# Engineering a nanobody against a CopG family protein

The target is a bacterial ribbon-helix-helix protein of the CopG family.

Target sequence: METRVVTSHLPADLAEKLDGLAERLDRPKGWIVKEAISSYVALEEERRRMTLEALADVAARRTHDHAEIEAWARALGKPKRKRRR

Starting nanobody, numbered sequentially along the chain: QVQLVESGGGLVQAGGSLRLSCAASGFTVSIPSMYWYRQAPGKEREWVAAIELYSGDTEYADSVKGRFTISRDNAKNTVYLQMNSLKPEDTAVYYCYVLQFGEYWGQGTQVTVSA

Here is the predicted structure of the unmutated complex.
Amino acid sequence: METRVVTSHLPADLAEKLDGLAERLDRPKGWIVKEAISSYVALEEERRRMTLEALADVAARRTHDHAEIEAWARALGKPKRKRRR
Amino acid sequence: QVQLVESGGGLVQAGGSLRLSCAASGFTVSIPSMYWYRQAPGKEREWVAAIELYSGDTEYADSVKGRFTISRDNAKNTVYLQMNSLKPEDTAVYYCYVLQFGEYWGQGTQVTVSA
């Protein structure tokens, strides 16, 4: 798999804790850093997805509610059940 | 609420095979990797195998290379450890592990290889 190097300086106490975790897990430090970054990025992407989905749901509900009112008005007294998401 | 559940352990004769499973649940975001560790009586826990769930890339401890194969079913958030050509020194409790905003260990499944 194609890879690219990214460099950052860590505070000494954080670097020591990372060393300890790597030793305890018998895994290279670089693997642990990749795990942490992958998880953080996945979390941020999921947060963005949920925000966009919520905005789409609000837009769809607004359109749906309007259509329900229009249908009710035409049908004279047959309102539809509301849905919340 | 995060759970890792291992299964498939048991007693097997040397030269035999077993297939372990680890099912993950309760994680809210994609798991980047899943791991197998083992701990024999009186020994420290040691890493056995790892798989990156998106790429399918695998790594193995030298002691199991060529005999063990880790694989995945991402639709089920499940990994497997196929253990072939088992030896008495493979006797251990095998643990599934995930590192994602914390350490998560399964309960362990016993593998016993008789001579």

Every structure and binding effect described here is computed, not measured.

## Contacts around target L25, W31 and E35

Round 1 makes Y35F in the binder's CDR1 and Y97F in its CDR3. With these mutations, predicted binding comes out stronger than for the starting design. F35 gives up the tyrosine's hydrogen bonds to target W31 and E35 and its contact with target R27, but still lies against the first two. F97 stays on target L25, now joined by binder L99, and binder W47 gains a backbone hydrogen bond to target D26. Nonpolar packing may matter more here than the hydroxyl groups. The double mutant becomes the baseline.

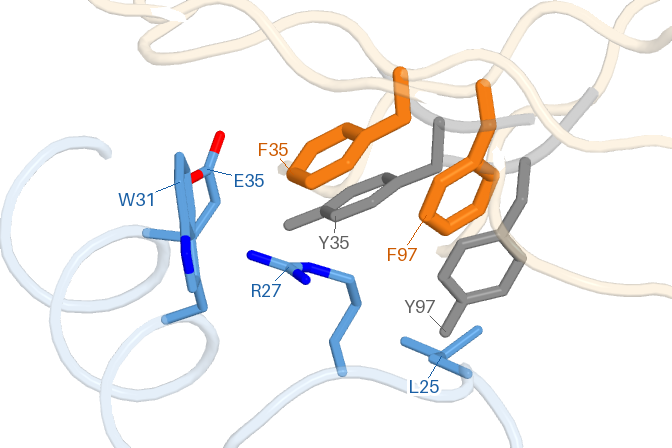
Y35F and Y97F, with old side chains in gray, new ones in orange, and target L25, R27, W31 and E35 in blue. In every panel, a dashed line is a polar contact in that particular model; a bond that most other predictions lack is treated as absent in the text.

In round 2, the F97Y/L99F mutant is expected to bind far less avidly than the baseline. Beforehand, both positions touch target L25, and L99 also meets target E35; afterward, the binder cannot be placed reliably. The added bulk may crowd this patch, and neither mutation is kept.

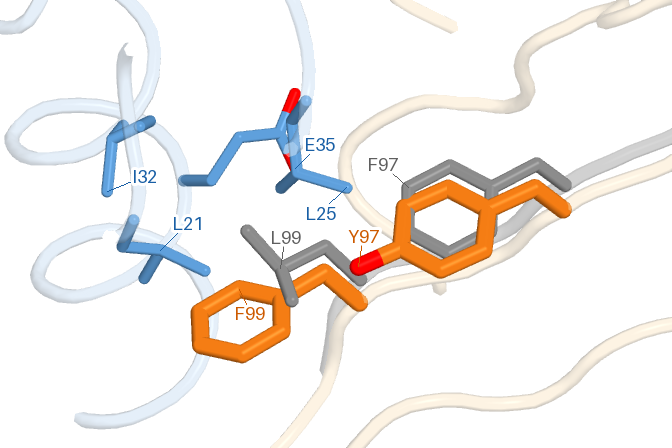
F97Y and L99F beside target L21, L25, I32 and E35.

Introducing E52W and L99K in round 3 sharply decreases predicted affinity. E52W removes the CDR2 carboxylate that pairs with target K34, while L99K puts a charge where leucine lay against target L25. Either could explain why no dependable complex emerges. The baseline stands.

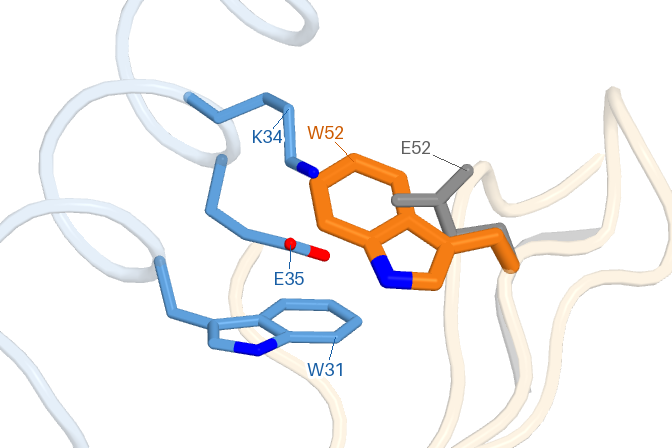
E52W laid onto the earlier pose, with target W31, K34 and E35.

With F35I and L99D in round 4, computed binding comes out much weaker than for the baseline. The ring against target W31 is gone, and an acid replaces the leucine next to target L25 and E35. Charge repulsion is plausible, though the mutant's position is too uncertain to show it. Both mutations are dropped.

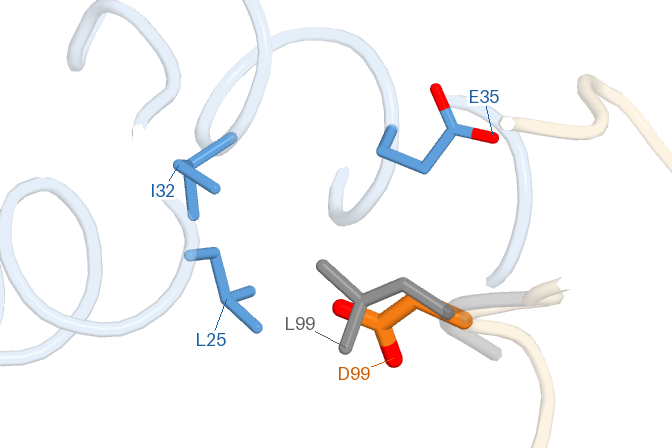
L99D superimposed on the earlier pose, near target L25, I32 and E35.

## The target helix from W31 to E46 and the adjoining L25 patch

The P32L/F97L mutant of round 5 is predicted to bind far less avidly and is discarded. In the baseline, binder P32 sits against target E35 and S38, and F97 covers target L25. The mutant has no convincing fit, perhaps because leucine supplies neither proline's rigidity nor phenylalanine's broad face.

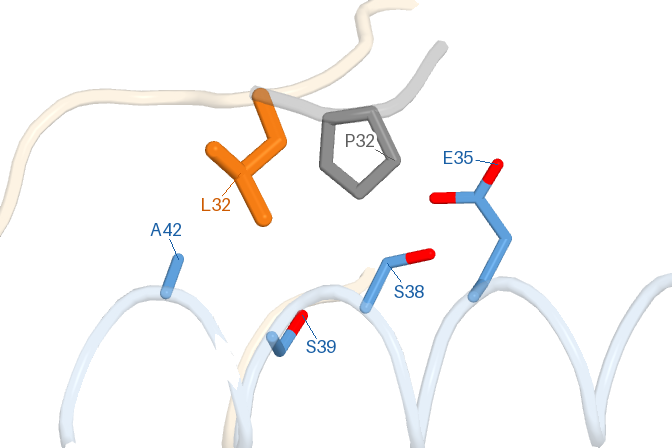
P32L with target E35, S38, S39 and A42.

Introducing A50P and F101G in round 6 greatly lowers modelled affinity. Glycine removes the ring that spans target S39, Y40 and L43, and proline may distort the strand where binder A50 meets target W31. The new contacts cannot be assigned, and the baseline is retained.

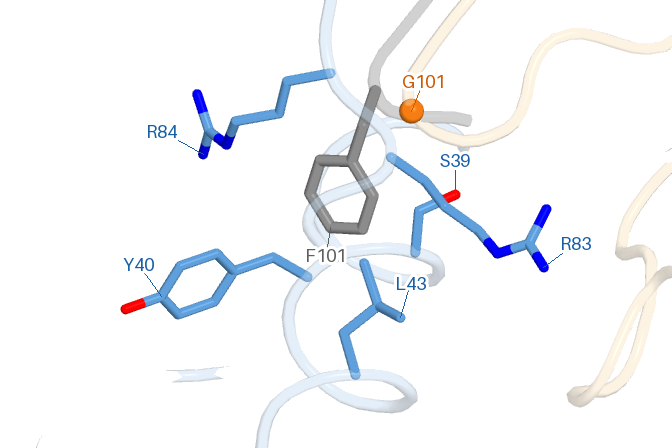
F101G with target residues including S39, Y40 and L43.

With F35Y, F97Y and L99F in round 7, predicted binding comes out far weaker, so none is kept. No reliable arrangement replaces the packing against target L25, W31 and E35. This variant is simply the starting design plus L99F, which suggests that a ring fits poorly at binder position 99.

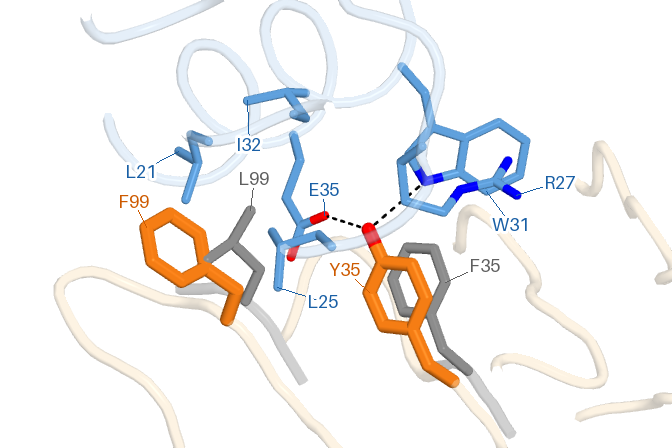
F35Y and L99F among target L21, L25, R27, W31, I32 and E35.

In round 8, the V29L/F97M/L99H mutant is expected to bind much less avidly. Binder V29 had touched target A42 and L43, while F97 and L99 shared target L25. Histidine may be too polar for that patch, but without a trustworthy structure the cause stays open. The baseline is unchanged.

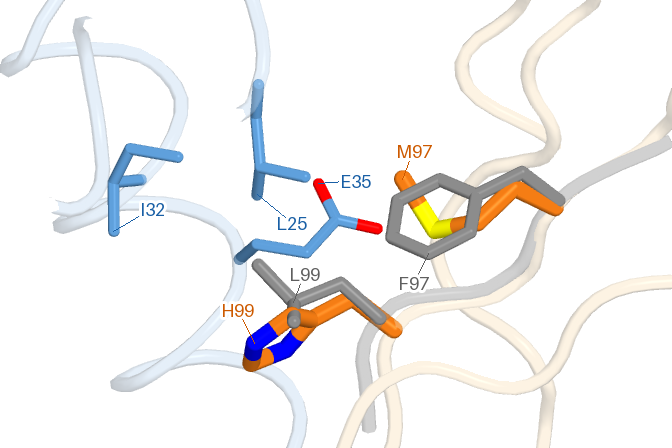
F97M and L99H laid onto the earlier pose, with target L25, I32 and E35.

Introducing V29I, S30D and A50N in round 9 increases predicted affinity. I29 keeps target A42 and L43 and also reaches target E46. D30 only grazes target A42, and N50 trades alanine's packing against target W31 for faint contact with target R27 and W31. Isoleucine's extra carbon may cover the helix better, although its effect is not isolated. All three mutations enter the baseline.

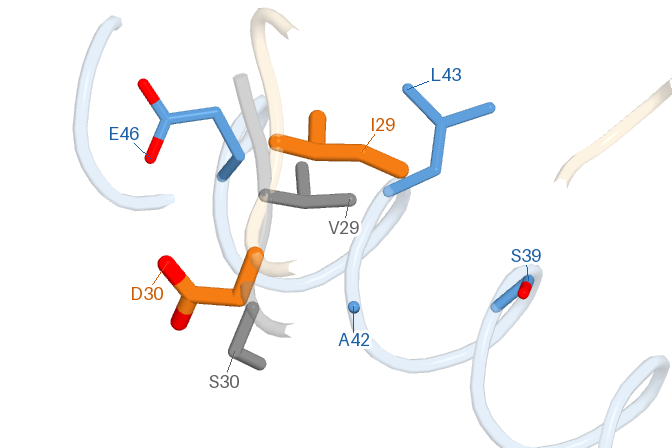
V29I and S30D beside target S39, A42, L43 and E46.

## The salt bridges and the helix face

With N50D and E103Y in round 10, computed binding comes out far weaker than for the new baseline. Tyrosine cannot maintain the salt bridge from binder E103 to target R24, and D50 adds a charge where asparagine brushed target R27 and W31. Either change may be costly. The binder finds no clear position, and both are rejected.

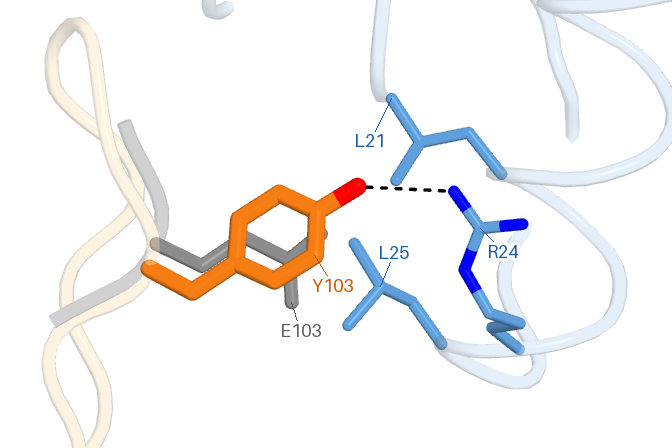
E103Y near target L21, R24 and L25.

The I29S/F101K mutant of round 11 is predicted to bind much less avidly and is set aside. Both original side chains rest on target L43 and its neighbors. A small polar residue and a charged one probably cover that surface poorly, and no credible complex results.

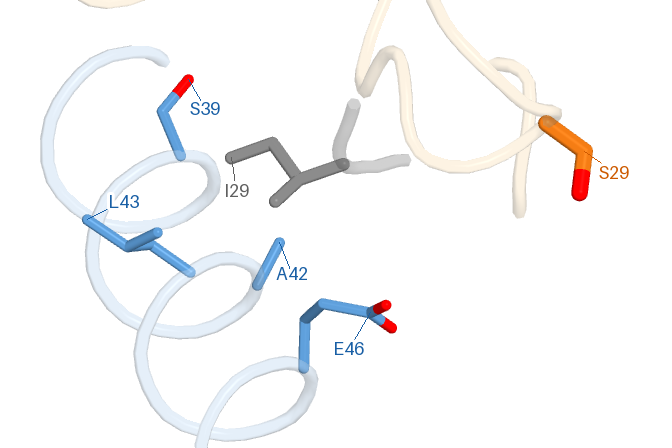
I29S superimposed on the earlier pose, with target S39, A42, L43 and E46.

Introducing P32F and E59D in round 12 steeply decreases modelled affinity. D59 preserves the salt bridge to target R27, but F32 contacts target S39 and L43 instead of E35 and S38. Binder Y54 gains contacts with target S38 and A42, while binder I29 loses target A42 and L43 and binder L99 loses target E35. The large ring appears to displace useful packing. The baseline stays.

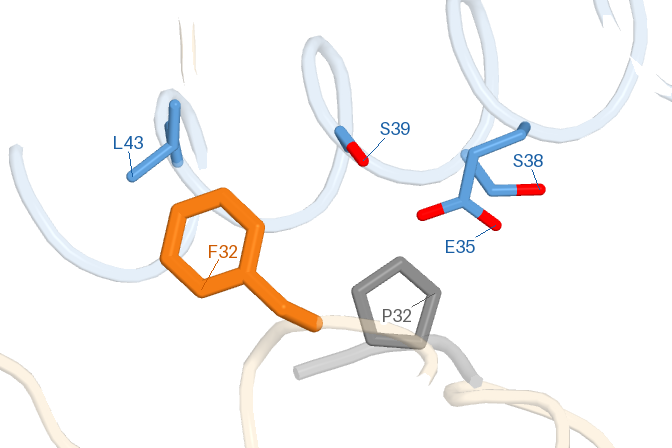
P32F with target E35, S38, S39 and L43.

With D57E, L99V and F101Y in round 13, predicted binding comes out far weaker. In the baseline, D57 skims target M1, L99 meets target I32 and E35, and F101 lies on target S39, Y40 and L43. Each change is conservative, yet the mutant cannot be positioned with confidence, and the contacts do not reveal why. None is carried forward.

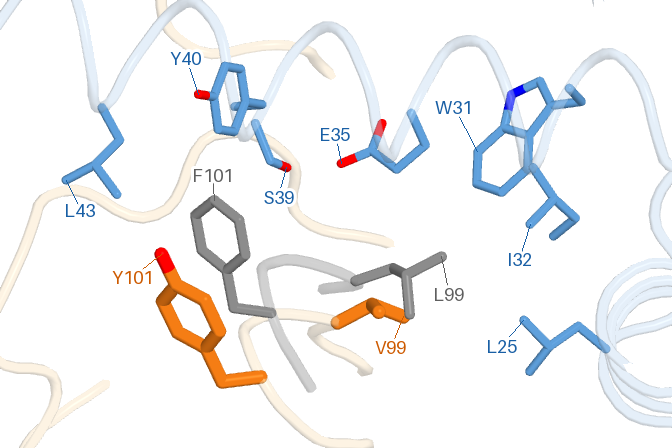
L99V and F101Y with target L25, W31, I32, E35, S39, Y40 and L43.

## Target R27 and the neighboring helices

In round 14, the D30N/F35L mutant is expected to bind more avidly than the baseline, and replaces it. N30, like the aspartate before it, hardly reaches target A42. L35 keeps target W31 and exchanges target E35 for R27, while binder N50 gains a hydrogen bond to that arginine. The smaller leucine may let these residues settle together, though losing the charge at position 30 could also contribute.

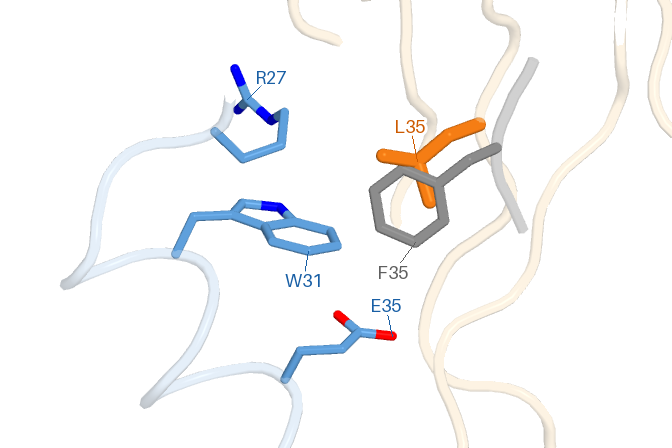
F35L beside target R27, W31 and E35.

Introducing P32E and F101D in round 15 greatly reduces computed affinity. E32 retains target S38 but loses target E35, possibly through repulsion. D101 makes no lasting contact where phenylalanine covered target S39, Y40 and L43. Both mutations are discarded.

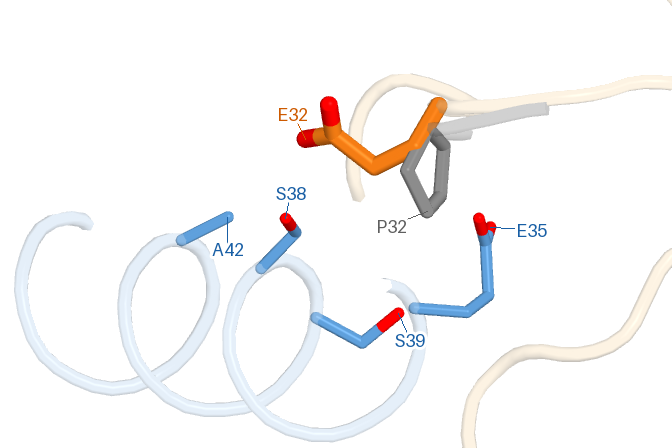
P32E with target E35, S38, S39 and A42.

With P32L and E103W in round 16, predicted binding comes out much weaker, and the baseline holds. L32 loses proline's contacts with target E35 and S38, and W103 swaps the salt bridge to target R24 for packing against target L21 and L25. Binder S33 also loses its backbone hydrogen bond to target E35, and binder F101 leaves target S39 and Y40. The new hydrophobic contact apparently cannot offset these losses.

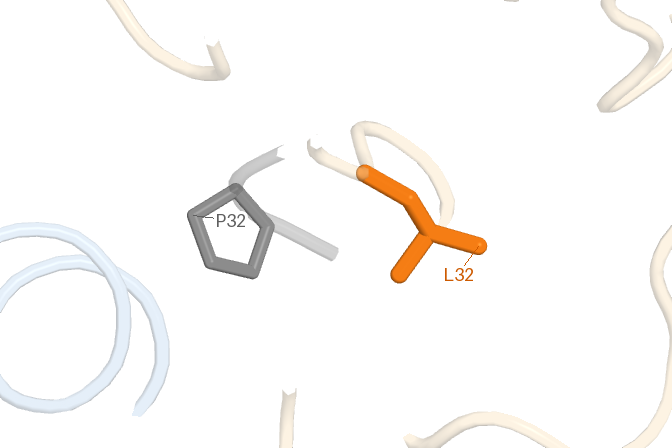
P32L, with the old binder laid onto the new pose and no target residue close enough to draw.

## What the target wants from a binder

The best design is the baseline from round 14, carrying V29I, S30N, Y35L, A50N and Y97F. Its predicted binding is far stronger than that of the starting design, and its interface is modelled with moderate confidence.

Final sequence: QVQLVESGGGLVQAGGSLRLSCAASGFTINIPSMLWYRQAPGKEREWVANIELYSGDTEYADSVKGRFTISRDNAKNTVYLQMNSLKPEDTAVYYCFVLQFGEYWGQGTQVTVSA

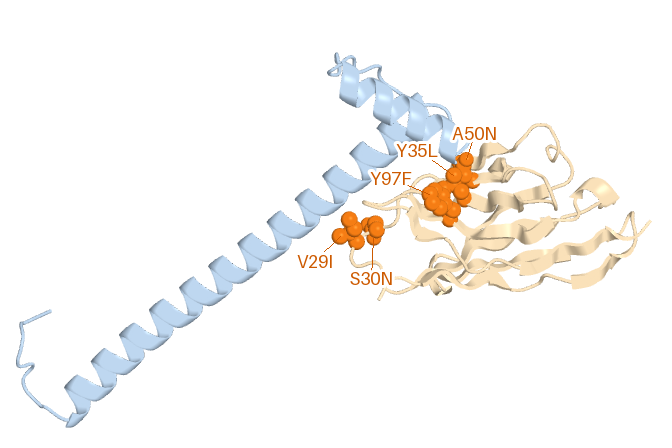
The final complex, with the target in pale blue, the binder in pale orange and side chains that differ from the start as orange spheres.

The predictions favor closely fitted nonpolar side chains in three places: binder F97 and L99 on target L25, binder L35 against target R27 and W31, and binder I29 and F101 around target L43. Position 35 does not appear to need tyrosine's hydrogen bonds, while position 32 seems best served by a compact proline against target E35 and S38.

Around this packing, the favored design pairs binder E52, E59 and E103 with target K34, R27 and R24, respectively. Hydrogen bonds link binder S33 to target E35, binder N50 to target R27, and framework residues Y37 and W47 to target L25 and D26.

The predictions disfavor every tested variant that replaces binder P32, L99 or F101, or removes the acid at position 52 or 103. Because those mutations come in combinations, each individual preference remains an inference. Taken together, they argue for preserving the salt bridges, keeping new charges and bulky rings out of the packed patches, and refining shape through modest changes such as those at binder positions 29 and 35.